# Substitutions in a minibinder against a Frankiaceae deaminase-domain protein

The target was a CMP/dCMP-type deaminase domain-containing protein from Frankiaceae, and the sequence used may represent one domain of it. The binder was a 92-residue minibinder.

Target sequence: MEFPWSLVMSLAWEAYRAGSLPIGAVVLDGSGLPVGQGRSTRHEDIAVPGQLSNTRIAHAEVNALARLPCRGSFQDHVLYTNVEPCCLCMGAALQTGVGALHYAWRDHYGGAATSMVVRNPQISRRGFTVVGPADDVVEAVTGLLITCHYFYRRPGRGAASVAWREERPDLVTLAAQPAVASAISRAVARDTSIDTLIDELHVAVHSHPDPPPWVGS

Starting binder sequence: MSEKRKKLKREMMFVYVVFIMNVIYELVEDENGNIVYVRKEDYKDKTEEEIIEEHVEAFFNNPDDDDYDEDLEELMEEFRELLRALLKKYPN

Structure prediction before any mutation:
Amino acid sequence: MEFPWSLVMSLAWEAYRAGSLPIGAVVLDGSGLPVGQGRSTRHEDIAVPGQLSNTRIAHAEVNALARLPCRGSFQDHVLYTNVEPCCLCMGAALQTGVGALHYAWRDHYGGAATSMVVRNPQISRRGFTVVGPADDVVEAVTGLLITCHYFYRRPGRGAASVAWREERPDLVTLAAQPAVASAISRAVARDTSIDTLIDELHVAVHSHPDPPPWVGS
Amino acid sequence: MSEKRKKLKREMMFVYVVFIMNVIYELVEDENGNIVYVRKEDYKDKTEEEIIEEHVEAFFNNPDDDDYDEDLEELMEEFRELLRALLKKYPN
Repeated sequence: MEFPWSLVMSLAWEAYRAGSLPIGAVVLDGSGLPVGQGRSTRHEDIAVPGQLSNTRIAHAEVNALARLPCRGSFQDHVLYTNVEPCCLCMGAALQTGVGALHYAWRDHYGGAATSMVVRNPQISRRGFTVVGPADDVVEAVTGLLITCHYFYRRPGRGAASVAWREERPDLVTLAAQPAVASAISRAVARDTSIDTLIDELHVAVHSHPDPPPWVGS
Repeated sequence: MSEKRKKLKREMMFVYVVFIMNVIYELVEDENGNIVYVRKEDYKDKTEEEIIEEHVEAFFNNPDDDDYDEDLEELMEEFRELLRALLKKYPN
């Protein structure tokens, strides 16, 4: 993984280990330098100035965009995030005036990057650029980590988990493989880097090439 | 209707039992090279009932679940039965 996706995924992995949704976000300026970063903190109670936590709006994109000062022009700035932004985060991007969004994983349940641009004249008039899905490795790892979040970290009967089972049974099957589960559990326990996790996941996936027999067709 | 939603929730319970198996157990290679399920260290000192109720609590009392289910108590007991069957099948 290359920058800025390496930083996005390190932030997403930090969120996962902390029990929040595995979502990271980075804002690059016109020179390609990181000027804002954040991760999901919705399930954590931390006191960091200028960052949200312990609230359902403590999204990675909001925390990254919150680093931008009120004064200035941000049209040459780009928001990078591993999950397609929801309506809240699309609105936050609009309010800061960043010029582009790159996302990796299309969120079939809550994503709003395309729908808001098409249907909102304020957004469409700004020439806001959306690029996504942008990176195959980031997309694949993100999809797996979010599935593991819903099925291991915060299990439940919610509409999101049901939608995942219906729309992405392949990810649910993959996340249920013992070798994959063991690799992620060890990585959490040992506080390993995202790059090390990706290497271990590659090994784990190839040790079980066939899907489990309970996967529906 | 109610029957369609009830069937869907039961299907999710079976899916979650598989994930719970990966939480409770690890795969280890014994001295003969066989792969076996062994309870993780955190679960070796827990009684069967403690394990079952921990996972029932996690699954049915998730604060992110806004849906109300009039058959909740029936579903909870079915889930307990699935977990008892799992623990009986892999007692070590």

The site comprised a helical surface, including target Phe151, Tyr152, Val162, Arg165 and Ala176, and a neighbouring loop from Arg154 to Gly158. In the starting design, the binder's first helix lay along the helical surface, while its second helix and the following loop met the target loop.

All structures and binding effects described here were predicted by computation, not measured. Each mutant was made from, and compared with, the best design so far, called the working design.

## 1. Val15Gly and Asn62Leu

Binder Val15, in the first helix, rested against target Phe151 and Arg165. Binder Asn62, in a loop, touched target Gly156 and hydrogen-bonded to the backbone of Arg154 and Pro155. Replacing them with glycine and leucine was expected to hurt binding severely, and the starting design was retained.

The mutant could not be placed reliably on the target. Glycine removes a packing side chain and tends to destabilise helices, while leucine cannot form side-chain hydrogen bonds, so either substitution could have been responsible.

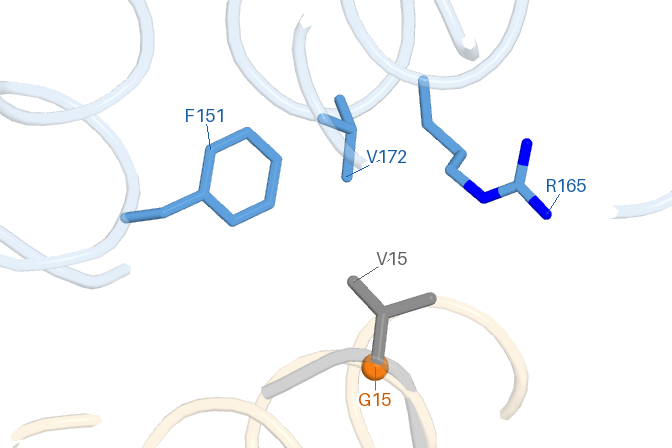
Val15Gly laid onto the earlier design's pose, with the old side chain in gray, the new residue in orange and target Phe151, Arg165 and Val172 in blue. Dashes in these pictures mark polar contacts in a single prediction; the text goes by what most predictions agree on, which may be fewer bonds.

## 2. Leu8Tyr and Val23Gln

Both substitutions fell in the binder's first helix, where Leu8 touched target Val162 and Val23 touched target Tyr152. The pair was expected to make little difference and was not carried forward.

Each new side chain kept its predecessor's partner. Binder Gln23 added a hydrogen bond to the Tyr152 backbone, and binder Asp67 gained a salt bridge to target Arg157, but these additions brought no evident net benefit.

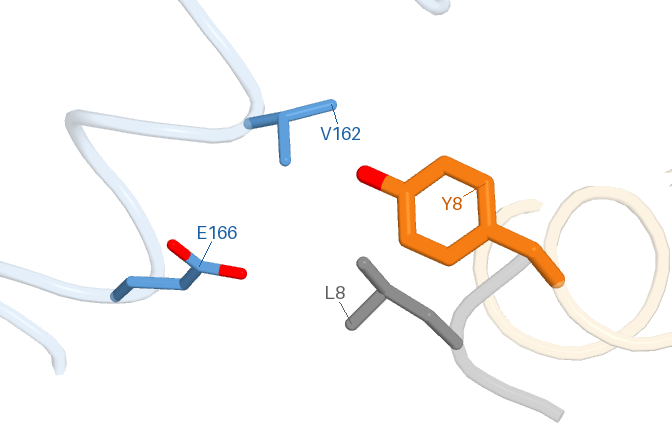
Leu8Tyr beside target Val162 and Glu166.

## 3. Lys40Asn

Binder Lys40, a loop residue, only grazed target Ser185. Asparagine here was expected neither to help nor to hurt, and the lysine stayed.

Asn40 had no persistent contact with the target, suggesting that this peripheral position contributed little.

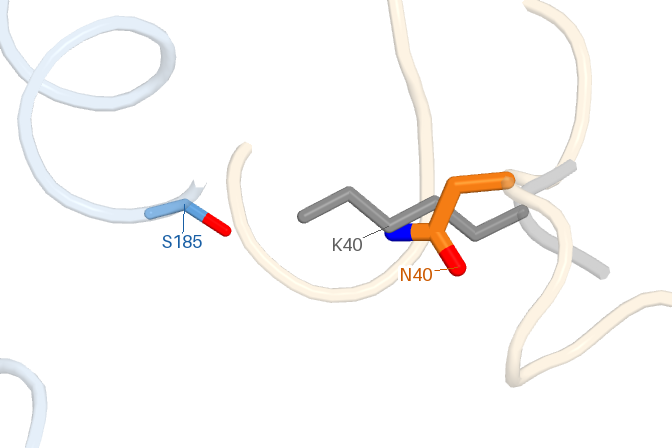
Lys40Asn near target Ser185.

## 4. Asn22Met

Binder Asn22, in the first helix, lay against target Tyr152 and Ala181 and hydrogen-bonded to Tyr152 and the backbone of Ala176. Methionine was expected to hurt greatly and was not adopted.

No dependable bound arrangement emerged. Methionine is longer than asparagine and lacks its amide, so it probably could not satisfy the same polar partners.

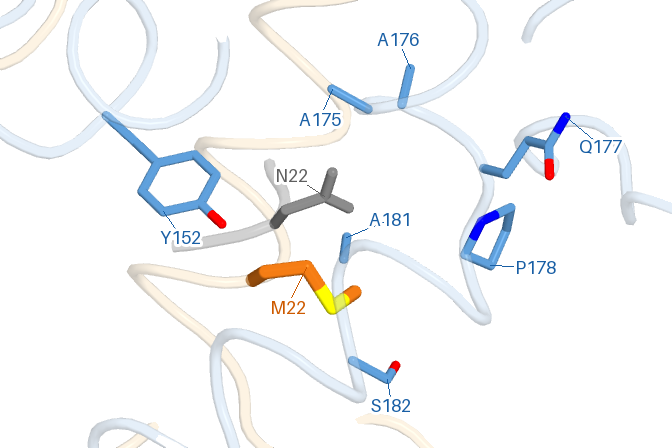
Asn22Met with target residues including Tyr152, Ala176 and Ala181.

## 5. Val18Glu and Asn22Tyr

This mutant replaced binder Val18, which contacted target Trp214, and the hydrogen-bonding Asn22 one helical turn away. Together the substitutions were expected to hurt severely, leaving the working design unchanged.

The model gave no trustworthy placement for the binder. A carboxylate beside the tryptophan ring and a bulky aromatic in place of the small amide were both plausible causes, which this mutant could not separate.

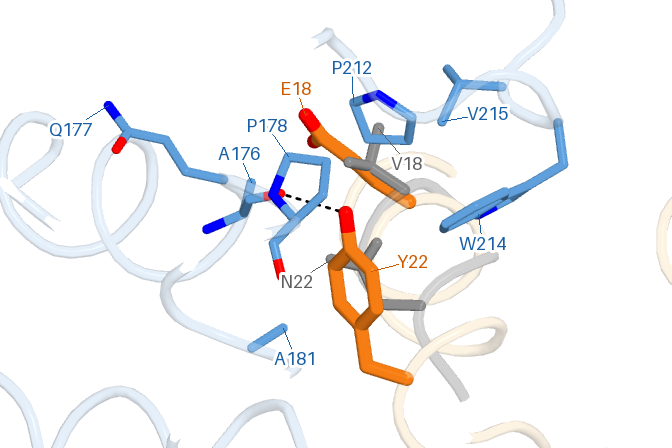
Asn22Tyr and Val18Glu with target residues including Ala176, Ala181 and Trp214.

## 6. Met12Leu

Binder Met12, in the first helix, sat among target Phe151, Ser161, Val162 and Arg165. Leucine was expected to help, and this mutant became the working design.

Leu12 contacted target Arg157 and Ser161. Arg157 also gained a hydrogen bond with the backbone of binder Phe59 and a salt bridge with binder Asp67. The shorter, less flexible leucine may have let the target loop settle more closely against the binder.

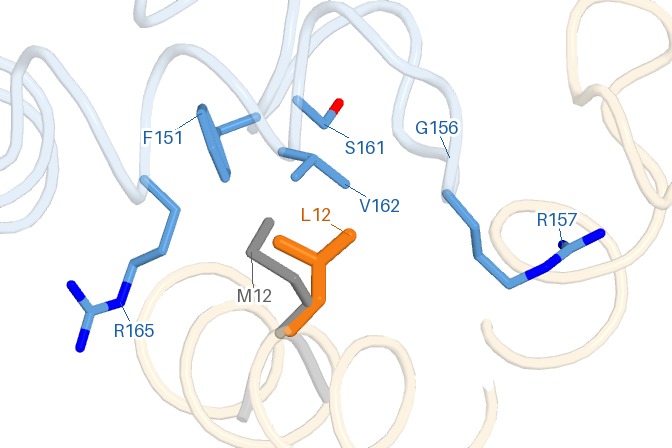
Met12Leu with target residues including Phe151, Arg157, Ser161, Val162 and Arg165.

## 7. Leu8Glu

In the new working design, binder Leu8 in the first helix no longer touched the target consistently. Its replacement by glutamate was expected to help, and it was carried forward with Met12Leu.

The contacts did not explain the gain: Glu8 lay near the similarly charged target Glu166, and a salt bridge between binder Asp64 and target Arg56 disappeared. An effect on the binder's own helix was possible but was not established.

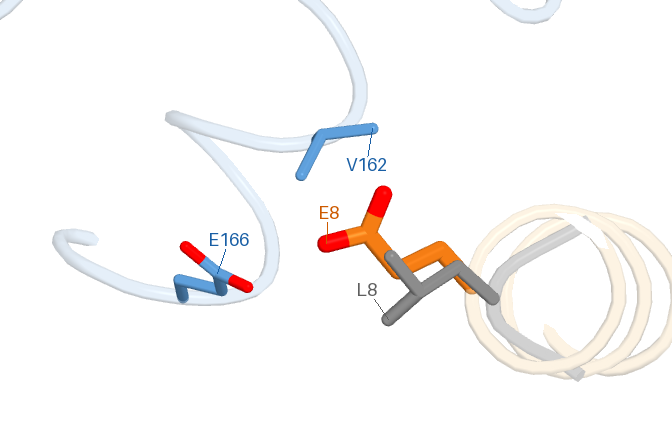
Leu8Glu beside target Val162 and Glu166.

## 8. Asn22Tyr

Here tyrosine alone replaced binder Asn22, which still hydrogen-bonded to target Tyr152 and the Ala176 backbone. The substitution was expected to hurt greatly and was discarded.

Tyr22 lay against target Tyr152, Pro178 and Ala181 but formed neither hydrogen bond. Binder Glu11 also lost its packing and salt bridge with target Arg165. Contact from a larger ring apparently could not replace the amide's polar interactions.

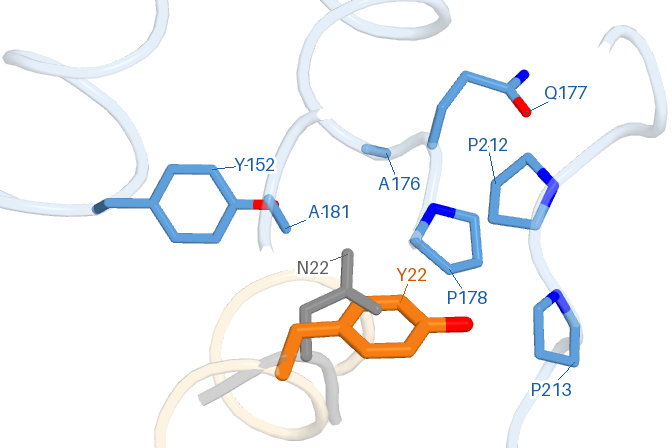
Asn22Tyr with target residues including Tyr152, Ala176, Pro178 and Ala181.

## 9. Phe59His and Tyr90Ile

Binder Phe59, in the second helix, covered target Pro155, Gly156 and Arg157, and its backbone hydrogen-bonded to Arg157. Binder Tyr90, in a loop, had no regular target partner. The two substitutions were expected to hurt severely, and neither was kept.

His59 preserved the backbone bond but packed only against Pro155, while Ile90 reached target Pro213 and Trp214. Binder Asn22, Tyr25 and Tyr37 gained contacts with Trp214, whereas Glu11, Leu12 and Val17 each lost some packing. Poorer coverage of the target loop or rearrangement around Trp214 could have accounted for the result.

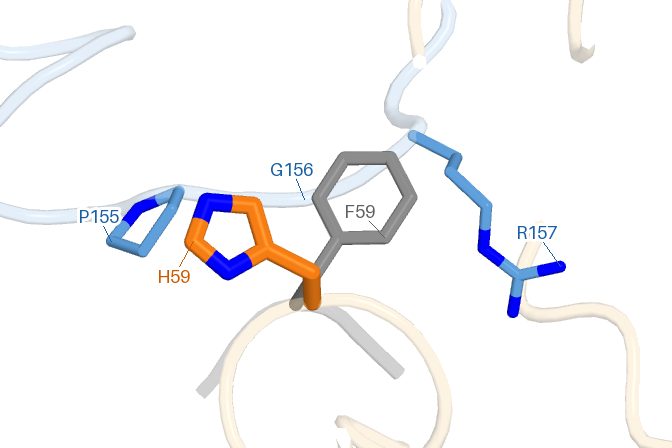
Phe59His against target Pro155, Gly156 and Arg157.

## 10. Arg39Lys

Binder Arg39, in the second strand, made no sustained contact with the target. Lysine was expected to leave binding essentially unchanged and was not adopted.

Lys39 likewise stayed clear of the target, although binder Asp64 regained its salt bridge with target Arg56. The outcome was consistent with a charge-preserving exchange outside the interface.

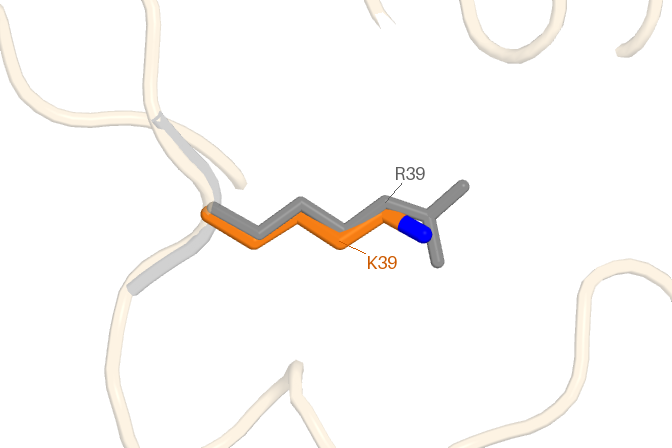
Arg39Lys, with no target residue close enough to be drawn.

## 11. Asn22Val

Valine replaced binder Asn22, the hydrogen-bond partner of target Tyr152 and Ala176. This was expected to hurt greatly, so asparagine remained.

Val22 touched only Tyr152. Binder Leu12 gained contact with target Phe151, but it and Glu11 stopped packing against target Arg165, and binder Val17 lost target Trp214. Because valine is close to asparagine in size, loss of the amide explained the methionine, tyrosine and valine results more plausibly than bulk alone.

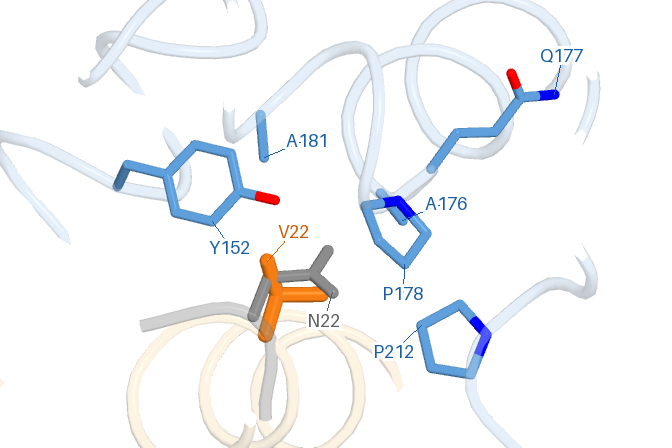
Asn22Val with target residues including Tyr152, Ala176 and Ala181.

## 12. Lys89Tyr

Binder Lys89, in the third helix, made marginal contact with target Val215. Tyrosine at this position was expected to hurt and was not kept.

Tyr89 rested on Val215, binder Tyr16 gained contact with target Gly156, and binder Asp64 paired with target Arg56. However, target Arg157 lost its bonds to binder Phe59 and Asp67, and target Arg165 lost contact with binder Leu12. These losses may have outweighed the added packing at the edge of the site.

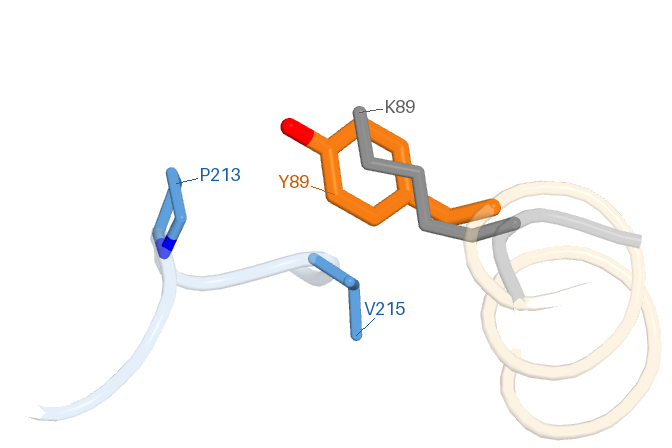
Lys89Tyr near target Pro213 and Val215.

## 13. Tyr16Met and Val17Ile

Binder Tyr16, in the first helix, contacted target Phe151 and Pro155 and hydrogen-bonded to Ser161 and the backbones of Tyr150 and Gly156. Its neighbour Val17 touched target Trp214. Substituting both was expected to hurt severely, and the working design stood.

The complex could not be modelled with confidence. Removal of the tyrosine's hydrogen bonds was a likely cause, although the larger isoleucine could also have contributed.

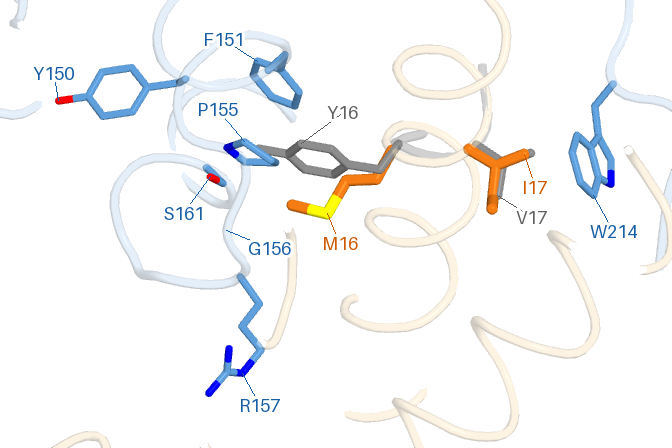
Tyr16Met and Val17Ile laid onto the earlier design's pose, with target residues including Tyr150, Phe151, Gly156, Ser161 and Trp214.

## 14. Glu70Pro

Binder Glu70 lay in a loop and had no lasting contact with the target. Proline was expected to hurt greatly and was set aside.

Pro70 had no target partner either, but binder Asp65 and Asp67 lost their salt bridges to target Arg157, and binder Leu12 lost target Arg165. Proline restricts backbone geometry and may have reshaped the acidic loop that presented those aspartates.

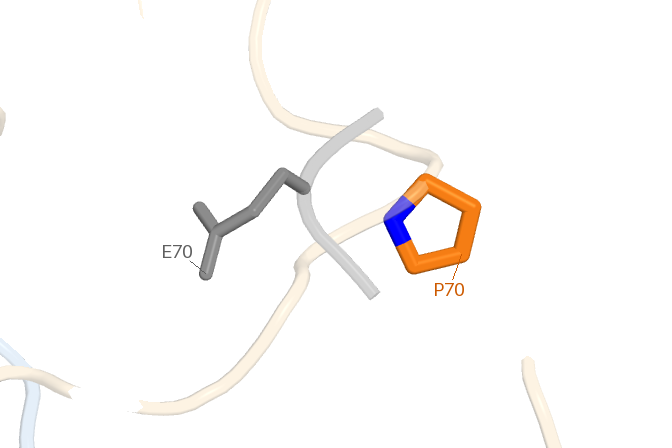
Glu70Pro, with the old binder laid onto the new pose and no target residue close enough to be drawn.

## 15. Tyr16Leu and Lys89Ile

This mutant changed binder Tyr16, with its hydrogen bonds to target Tyr150, Gly156 and Ser161, and binder Lys89, which brushed target Val215. The combination was expected to hurt severely and was not carried forward.

Leu16 retained only the packing against target Phe151, and Ile89 had no consistent partner. Binder Leu12 gained contact with Phe151, but the first helix lost packing against target Arg165 and Trp214. As in mutant 13, missing hydrogen bonds at position 16 offered an explanation, though the substitution was not tested alone.

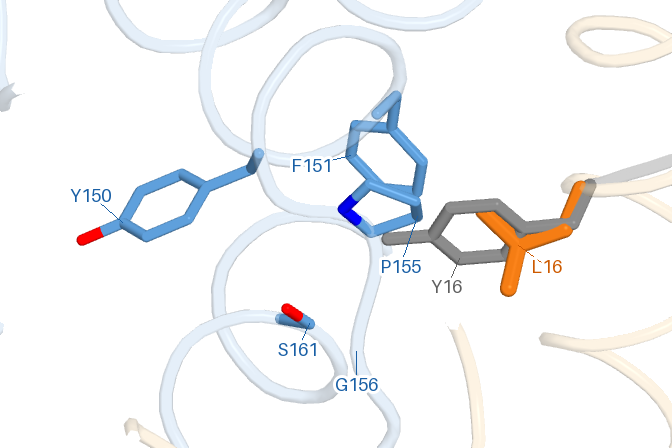
Tyr16Leu with target Tyr150, Phe151, Pro155, Gly156 and Ser161.

## 16. Leu27Ser

Binder Leu27, in the first strand, leaned on target Pro178. Serine was expected to have no appreciable effect, and leucine was retained.

Ser27 gave up that contact. Binder Tyr37 also parted from target Pro212, and binder Phe59 lost its backbone bond to target Arg157. These interactions appeared dispensable in this setting.

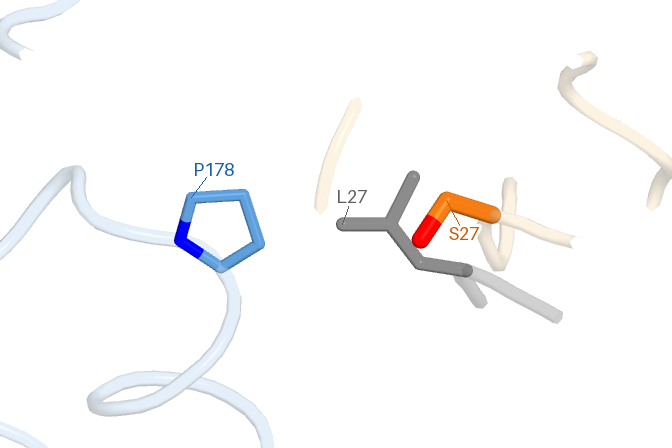
Leu27Ser beside target Pro178.

## 17. Lys9Ile and Tyr16Gln

Binder Lys9, in the first helix, hydrogen-bonded to the backbone of target Arg157 while bringing its own positive charge near that arginine. Binder Tyr16 held its polar contacts with target Tyr150, Gly156 and Ser161. Replacing them with isoleucine and glutamine was expected to help, and both substitutions entered the working design.

Ile9 packed against Arg157, and Gln16 hydrogen-bonded to the backbone of target Phe151. Binder Arg5 took up a bond to the Arg157 backbone, and binder Phe14 reached target Gly216. Binder Val17 lost target Trp214, while Arg157 lost its bond to binder Phe59 and its packing with binder Phe60.

Isoleucine may have relieved charge repulsion, although Arg5 now placed another positive charge nearby. Glutamine, unlike methionine or leucine, preserved hydrogen bonding at position 16. Neither substitution could be credited separately.

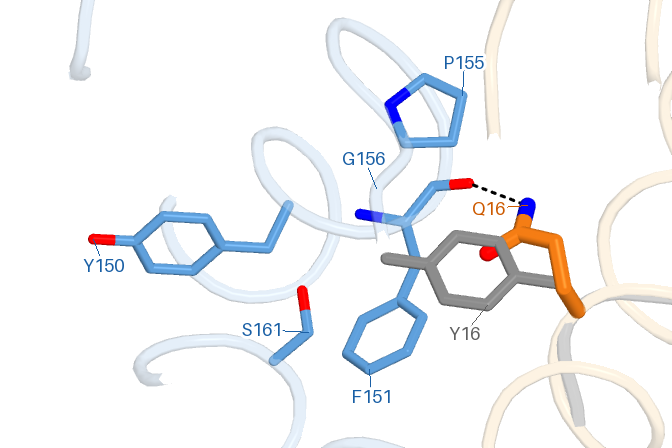
Tyr16Gln with target Tyr150, Phe151, Pro155, Gly156 and Ser161.

## The resulting design and the target's preferences

Mutant 17 was the best design overall, carrying Leu8Glu, Lys9Ile, Met12Leu and Tyr16Gln. Together these were expected to help binding greatly relative to the start.

Final binder sequence: MSEKRKKEIRELMFVQVVFIMNVIYELVEDENGNIVYVRKEDYKDKTEEEIIEEHVEAFFNNPDDDDYDEDLEELMEEFRELLRALLKKYPN

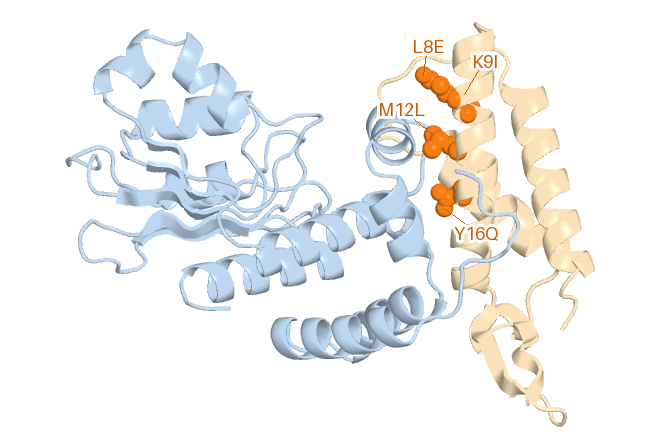
The whole final complex, with the target in pale blue, the binder in pale orange and side chains that differ from the start as orange spheres.

The predictions favoured a first helix that combined hydrophobic packing with well-placed polar groups. Binder Leu12, Val15 and Phe19 covered the surface around target Phe151 and Arg165, while binder Phe14 and Val18 met the target segment from Pro212 to Gly216. Leucine was preferred to methionine at position 12, but the other packing residues were never varied alone. The clearest polar requirement was binder Asn22, bonded to target Tyr152 and Ala176. Position 16 appeared to need a hydrogen-bonding side chain such as glutamine or tyrosine, on evidence from paired substitutions only.

Around target Arg157, the favoured design offered nonpolar contact from binder Ile9 and Phe59, hydrogen bonds to the target backbone from Asn62 and Asp65, and an acidic loop that also engaged target Arg56 and Arg154. Glutamate was preferred to leucine at binder position 8 for unclear reasons, and positions 27, 39 and 40 tolerated the substitutions tried.

The predictions argued against replacing binder Asn22 with nonpolar or aromatic residues, and against proline at position 70 or tyrosine at 89. Less certainly, because each came with another substitution, they disfavoured glycine at 15, methionine or leucine at 16, glutamate at 18, histidine at 59 and leucine at 62.